Client: The target is the WxcM-like domain-containing protein from Desulfovibrio sp. X2: MHPKLTIVNLPVTGEFRPTKRAADDRGELHLIEDGASFGHLACFTLRPGPGRFRGGHSHRVRSEHLYVVSGSFEIECADLDTGERFALRLAPGDKAVIRPGLAHRLRALGEAGAGEATAVEYYEGAYDRDDDIPYAFDG

The starting minibinder is: GKITIVLEEFPDGSVEVKIEVDSENADPSNLAAIAFQIGKAYLKSKGNPDARVERTANAKEAVVRLTPEKR

This is the structural model for those sequences.
Amino acid sequence: MHPKLTIVNLPVTGEFRPTKRAADDRGELHLIEDGASFGHLACFTLRPGPGRFRGGHSHRVRSEHLYVVSGSFEIECADLDTGERFALRLAPGDKAVIRPGLAHRLRALGEAGAGEATAVEYYEGAYDRDDDIPYAFDG
Amino acid sequence: GKITIVLEEFPDGSVEVKIEVDSENADPSNLAAIAFQIGKAYLKSKGNPDARVERTANAKEAVVRLTPEKR
């Protein structure tokens, strides 16, 4: 896949794993993160529609982690080293790592009339707005 | 610091979100708010937009339990 973007749908399995999902007639279990380094944690919701984006930047140093709780996103990416542009769908249960030098922007897809999409984001180190490098996806 | 995030659905349809941290600078109120948002979004996606909420938080963990309200 892309060297600056990892996406894994958390496996649904009965096996012991630090991160996974389980589902049966009683309900679901989501082991989202187990002991990752962090200094920042947030949750955000996006509604579909024109001009509703999160991101629009790359990071100079940090790697950003995302877990999709509900709904679906499109993540649009631009690799600042190679010039490659691409977009991928993020669905519930997807866990993503966005590495430095990959510009990215998210929008909610609103598939099947679901409306909003929600993800949790986290990364190592404290929030530093100087680590965000704006990228003009529409320009 | 390190972070653990778990979401668990129970047979009665309730959901519990647990965020556990080993950071000395964690804000228990903020962790609880984030756990609530995760659980609320999950339940809403399952068709349960209204829920009764119970919270417990301290310097190392936030536990938020959301129980759907019956209609």

All structures and effects here come from computation, not experiment.

Does V6T/V21S make a stronger binder, a weaker one, or no change?

Consultant: A weaker binder, by prediction. On the binder's first strand, Thr6 still rests against target Leu31, as valine did. On the second, Ser21 only grazes target Phe38, where valine sat snugly. Losing that hydrophobic contact is a plausible cost, though the replacements aren't separated.

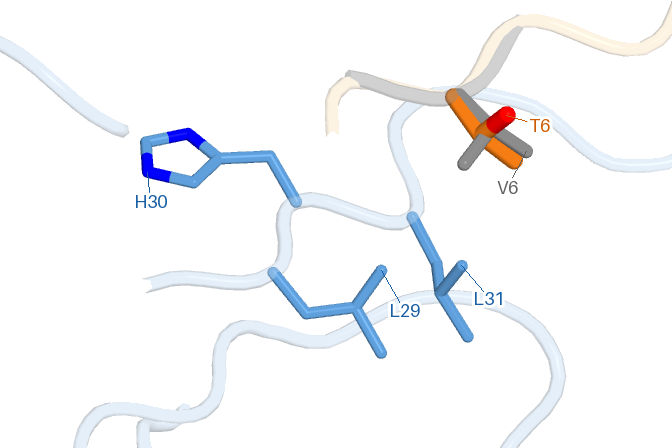
V6T beside target Leu29, His30 and Leu31, with the old side chain gray, the new one orange and target residues blue. Each close-up shows one of several predicted models, with close polar atoms joined by dashes; the discussion ignores those that don't recur across predictions.

Client: What does F10L/K44R do to the interaction?

Consultant: Nothing notable; the modelled interaction holds. Binder position 10 hardly reaches target Arg26 either way. On the helix, Arg44 keeps lysine's positive charge and salt bridge to target Glu116. The starting design stays the current lead.

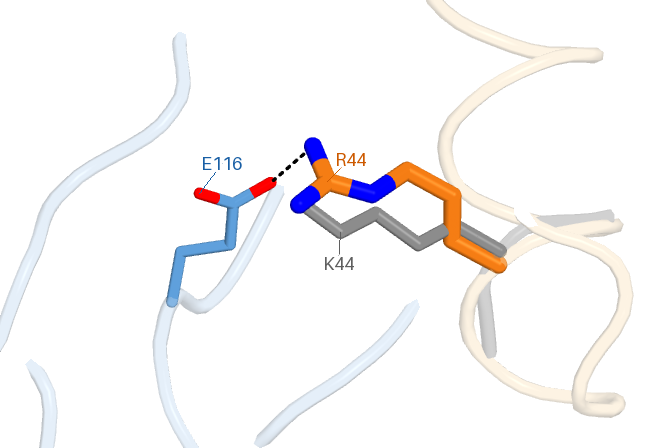
K44R with target Glu116.

Client: Is L7V/E9D harmful or helpful?

Consultant: Very harmful, the predictions say. Binder Leu7 and Glu9 form backbone hydrogen bonds with target His30 and Glu28, pairing the two proteins strand to strand. With both side chains shortened, no reliable bound structure emerges, so I can't say which contact gives way.

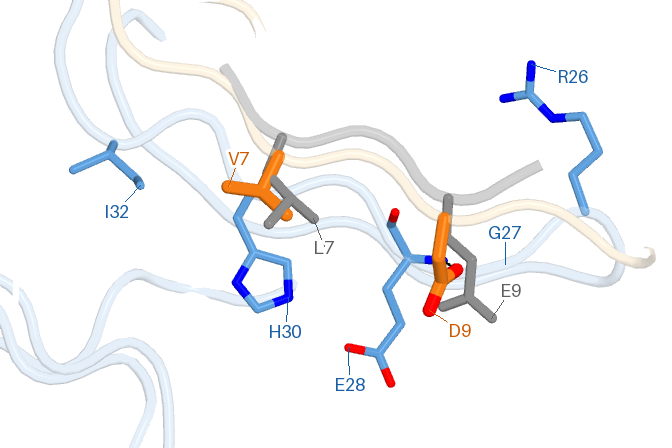
L7V/E9D near target Glu28, His30 and Ile32.

Client: Where does I5H fall: stronger, weaker or unchanged?

Consultant: Predicted binding is far weaker. Binder Ile5 pairs its backbone with target Ile32 and Glu33 and nestles against Ile32 and Tyr122. Histidine yields no trustworthy complex. Its polar ring may be a poor fit for that largely hydrophobic spot.

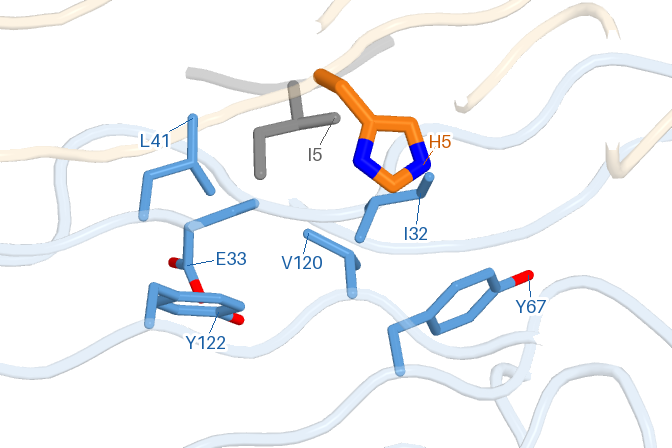
I5H laid onto the earlier pose, near target Ile32, Glu33 and Tyr122.

Client: How does L7I affect the interaction?

Consultant: It is expected to loosen it. Binder Ile7 retains leucine's backbone bonding and side-chain contact with target His30, and also reaches target Ile32. The contacts don't explain the decline, though branching next to the backbone might fit less comfortably here.

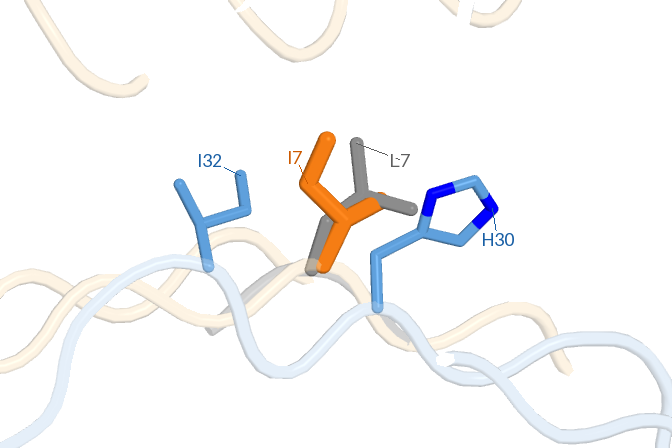
L7I with target His30 and Ile32.

Client: Does Y42K on the helix help or harm?

Consultant: Neither, going by the model. Binder Tyr42 hydrogen-bonds to target Glu28, whereas lysine lies against target Val69 and bonds to its backbone. Binder Glu9 also trades some contact with target Gly27 and Glu28 for a hydrogen bond to His30. The exchanges seem to balance.

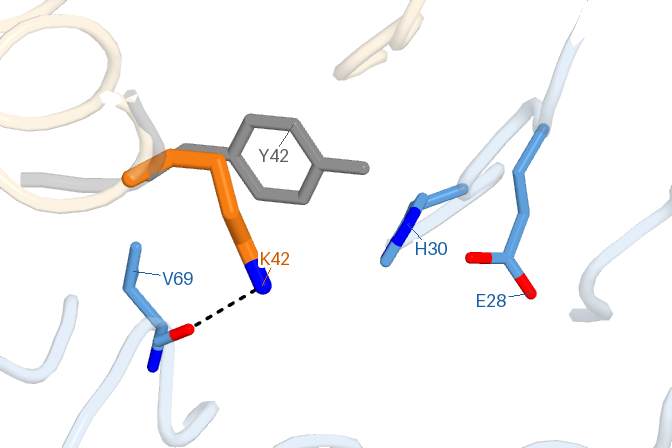
Y42K among target Glu28, His30 and Val69.

Client: Is L7M/S45N stronger, weaker or the same?

Consultant: Weaker, as computed. Binder Met7 meets target His30 much as leucine does, and Asn45 on the helix settles against target Ser70, which serine only brushed. However, binder Glu9 loses a hydrogen bond to the backbone of target Glu28. Neither replacement can be blamed individually.

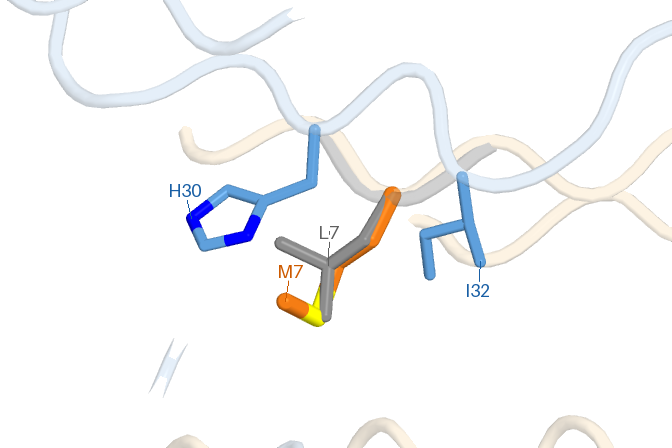
L7M with target His30 and Ile32.

Client: What happens to the interaction with E8W/S45D?

Consultant: It loosens in the prediction. Binder Trp8 covers target Glu28 as well as Leu29, and Asp45 reaches target Ser70. But binder Val6 moves from target Leu31 to Leu29, and Glu9 loses some of its hold on target Gly27 and Glu28. The bulky ring may disturb its neighbours, or the new acid may be unwelcome.

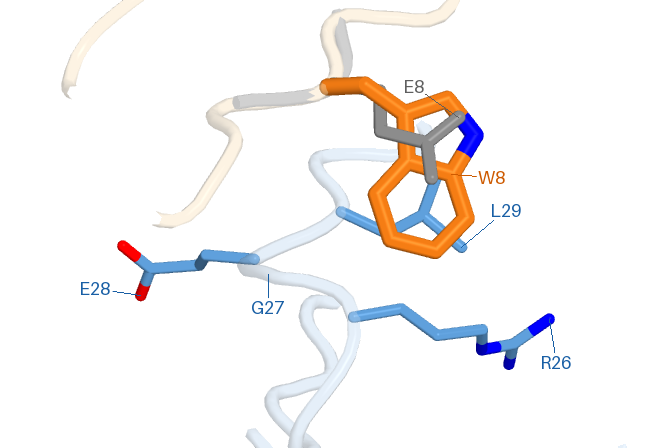
E8W near target Gly27, Glu28 and Leu29.

Client: Would E9D/S45T be helpful or harmful?

Consultant: Harmful, according to the calculation. Binder Asp9 keeps the hydrogen bonds to target Glu28 while easing the close approach of like charges, and Thr45 contacts target Ser70. Nothing there explains the loss. The complex does hold together with aspartate, which suggests L7V contributed to the earlier collapse.

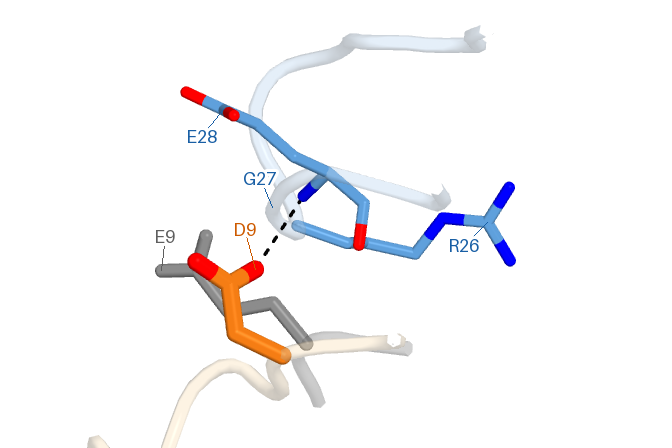
E9D beside target Arg26, Gly27 and Glu28.

Client: How would you sort E8D/Y42F?

Consultant: Under no predicted change. Binder Asp8 leans on target Leu29 just as glutamate did. Phe42 lacks the hydroxyl that bonded to target Glu28, but its ring lies against Glu28 and His30. That hydrogen bond again looks replaceable.

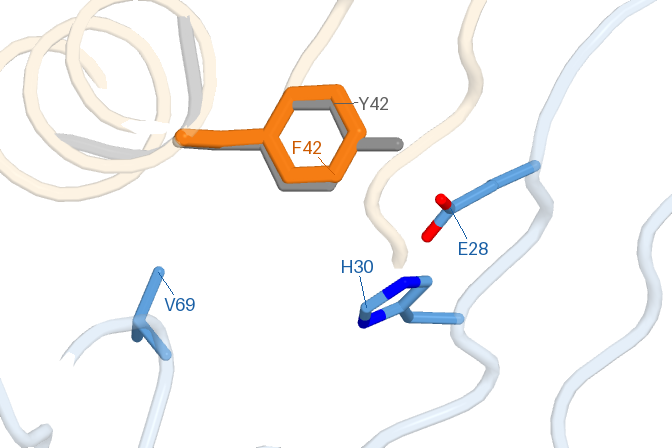
Y42F with target Glu28, His30 and Val69.

Client: What does G1E/L31Q do to the interaction?

Consultant: The model has it loosening. Binder Gly1 forms a backbone hydrogen bond with target Phe38, while glutamate merely skims that loop. Position 31, on the binder's helix, scarcely meets target Leu41 with either residue. The missing bond at the strand's tip is the visible loss, though glutamine could contribute.

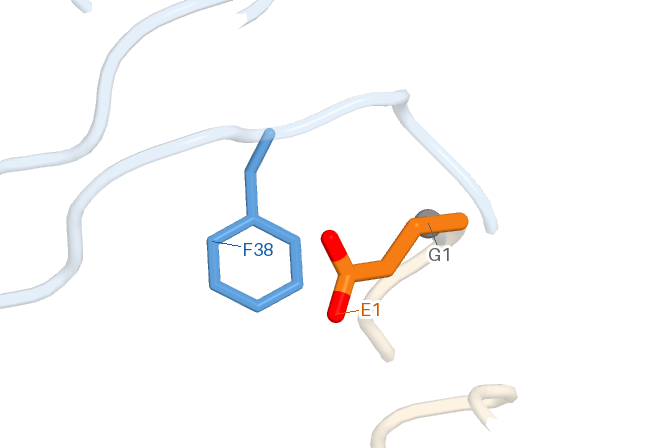
G1E next to target Phe38.

Client: Is I5Y harmful or helpful?

Consultant: Helpful, by prediction, and it becomes the current lead. The binder's first strand slides two residues along the target. Tyr5 now pairs with the backbone of target His30, makes a further hydrogen bond to that residue, and lies against His30 and Ile32. Binder Ile3 inherits the old site at target Ile32, Glu33 and Tyr122, while Gly1 bonds to target Gly35 and Ala36. I infer that this alignment gives both the aromatic ring and an isoleucine suitable places.

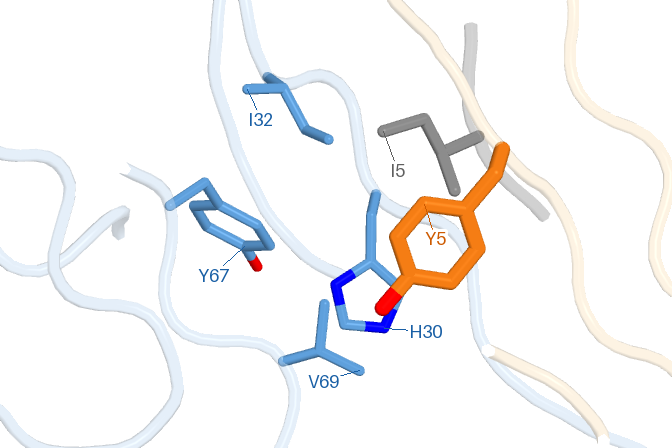
I5Y with the old binder laid onto the new pose, near target His30, Ile32, Tyr67 and Val69.

Client: Stronger, weaker or no change for T4S/N58G?

Consultant: Stronger in the model, so both replacements join the current lead. Binder Ser4 touches target Leu31 as threonine did, and loop position 58 stays clear of the target. The contacts don't account for the gain. Glycine might relax the loop, but its effect isn't isolated.

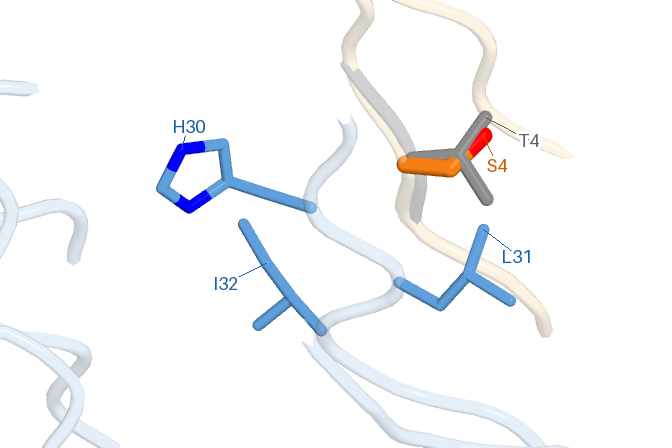
T4S beside target His30, Leu31 and Ile32.

Client: What does I34V do to the interaction?

Consultant: Little; predicted binding holds. On the binder's helix, Ile34 sits against target Leu41, Ala42 and Cys43. The shorter valine loses Leu41 but remains a hydrophobic partner for the others, which appears sufficient. The current lead keeps isoleucine.

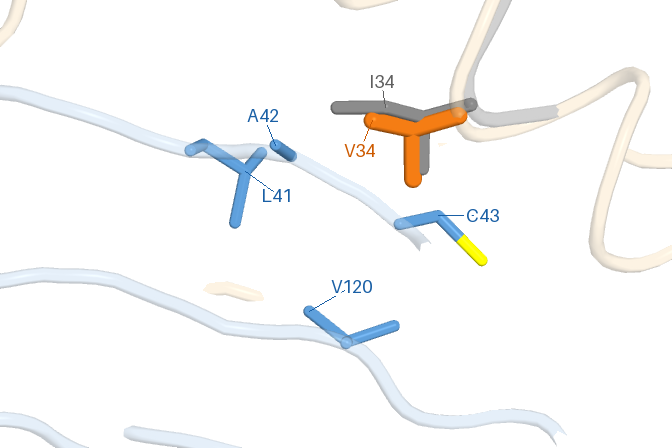
I34V against target Leu41, Ala42 and Cys43.

Client: Does E8Q help or harm?

Consultant: Neither, as modelled. In this alignment binder position 8 only brushes target Arg26 and Gly27, with or without its charge, so there is probably little to disrupt.

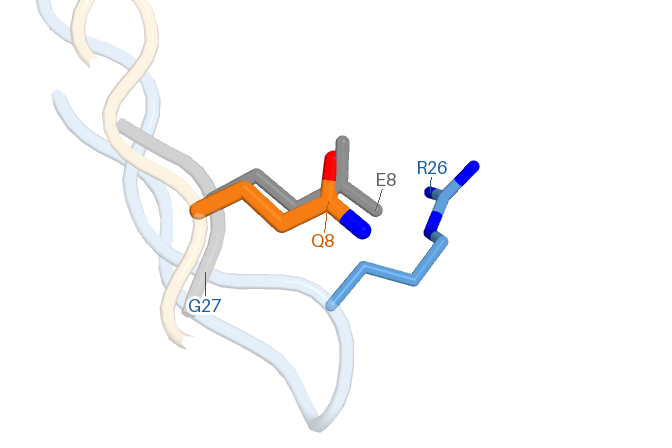
E8Q near target Arg26 and Gly27.

Client: Which bin does I3V/Y5F belong in?

Consultant: Weaker predicted binding. Both keep their backbone pairing, but binder Val3 loses target Tyr122 while picking up Leu41. Phe5 gains target Val69 yet, lacking a hydroxyl, gives up the extra hydrogen bond to His30. On the helix, Gln37 loses its bond to the backbone of target Cys43, and Ile38 leaves target Val69. Either replacement could be responsible.

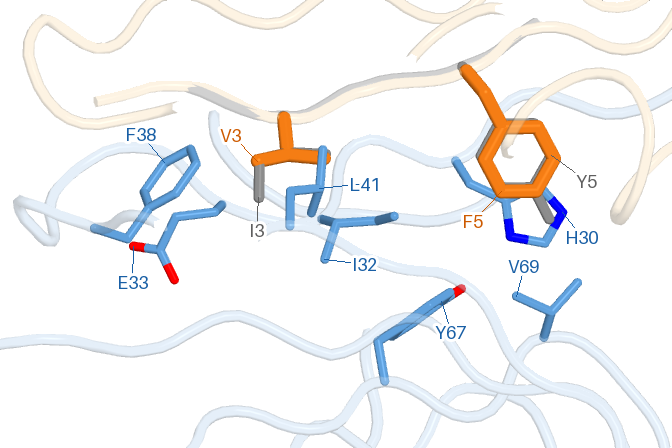
I3V/Y5F among target His30, Ile32, Phe38, Leu41 and Val69.

Client: How does the interaction respond to I34V/R55Y?

Consultant: It is predicted to tighten, and the current lead takes both replacements. Binder Val34 this time keeps target Leu41 along with Ala42 and Cys43, though Gln37 loses its hydrogen bond to Cys43. Since I34V alone was neutral, R55Y seems to matter, by itself or in combination. Position 55, on the binder's third strand, has no lasting contact with the target, so any effect is presumably indirect.

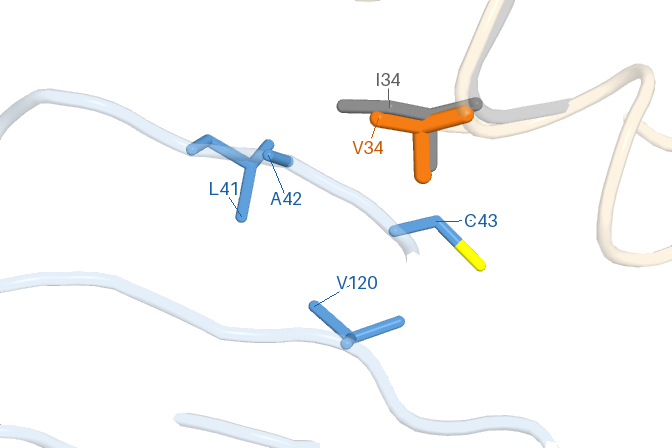
I34V with target Leu41, Ala42, Cys43 and Val120.

Client: Is Y5I/F36I helpful or harmful?

Consultant: Severely harmful, by prediction. The binder's strand slips back to its original alignment, with Ile5 at target Ile32, Glu33 and Tyr122, and Gly1 at target Phe38. Tyrosine's bonds to target His30 are gone. That fits the earlier benefit of I5Y, although shrinking helix residue 36, which doesn't engage the target, could also hurt the binder's fold.

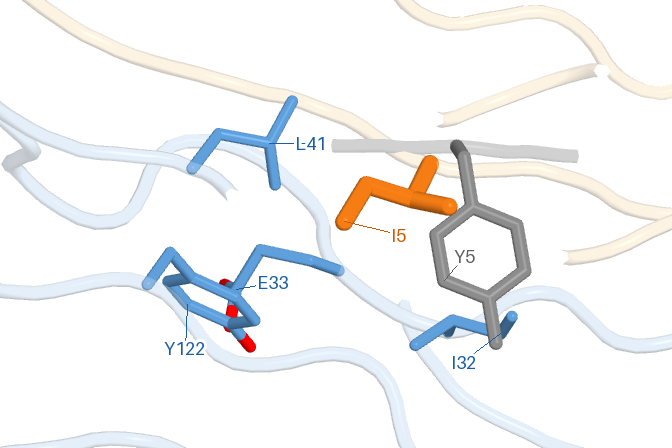
Y5I with the old binder laid onto the new pose, near target Ile32, Glu33 and Tyr122.

Client: Is K44D stronger, weaker or unchanged?

Consultant: Essentially unchanged in the prediction. Binder Lys44 forms a salt bridge with target Glu116 but sits near the positive Arg47. Aspartate removes both the bridge and that repulsion, and faces a like charge at Glu116. With both charges on the target here, neither sign seems preferred. Lysine stays.

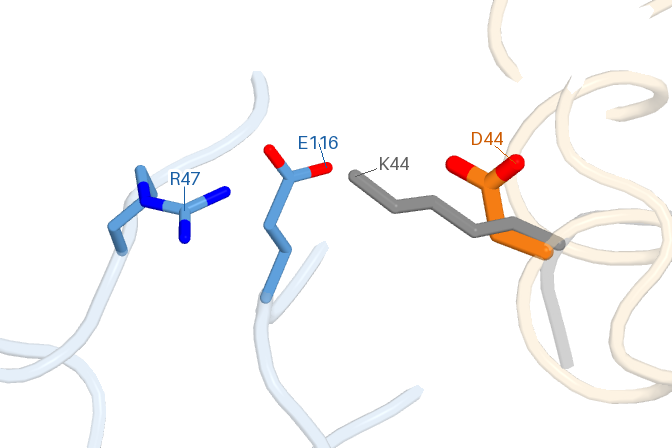
K44D with target Arg47 and Glu116.

Client: Which design comes out best overall?

Consultant: The one carrying T4S/I5Y/I34V/R55Y/N58G, predicted to bind far better than the start, with a confidently modelled interface: GKISYVLEEFPDGSVEVKIEVDSENADPSNLAAVAFQIGKAYLKSKGNPDARVEYTAGAKEAVVRLTPEKR

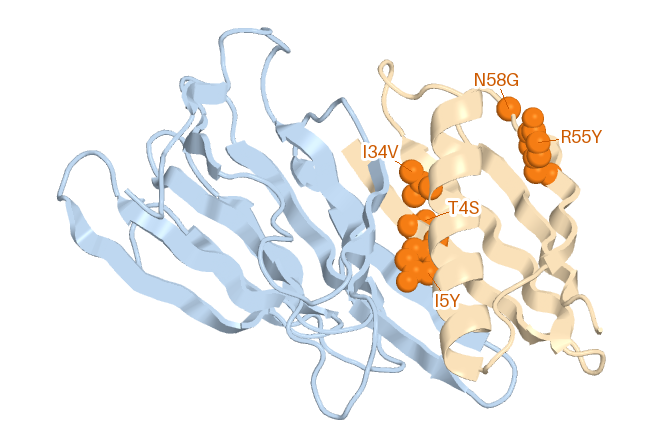
The final complex, with the target pale blue, the binder pale orange and side chains that differ from the start as orange spheres.

Client: What does this target want from a binder?

Consultant: The predictions favor a strand paired along target Arg26 to Ala36, through the backbones of binder positions 1, 3, 5, 7 and 9. They favor tyrosine at 5, offering a ring and a hydroxyl to target His30, and isoleucine at 3, filling the hydrophobic site by target Ile32, Phe38 and Tyr122.

Beside that strand, the best design uses compact nonpolar side chains: binder Val21 against target Phe38, Val34 against target Leu41 to Cys43, and Ile38 against target Val69. Binder positions 8, 42 and 44 look more forgiving, even where they make polar contacts. Tyr55 and Gly58 are worth retaining, though their role is unexplained.

The predictions argue against histidine or isoleucine at binder position 5, and against trimming positions 3 and 5 together. In the original alignment, every step that replaced Gly1, Leu7, Glu9, Val21 or Ser45 also fared worse, though mostly in pairs that leave the blame uncertain. Added contact alone often brought no predicted gain, so check how each replacement affects the alignment of the whole strand.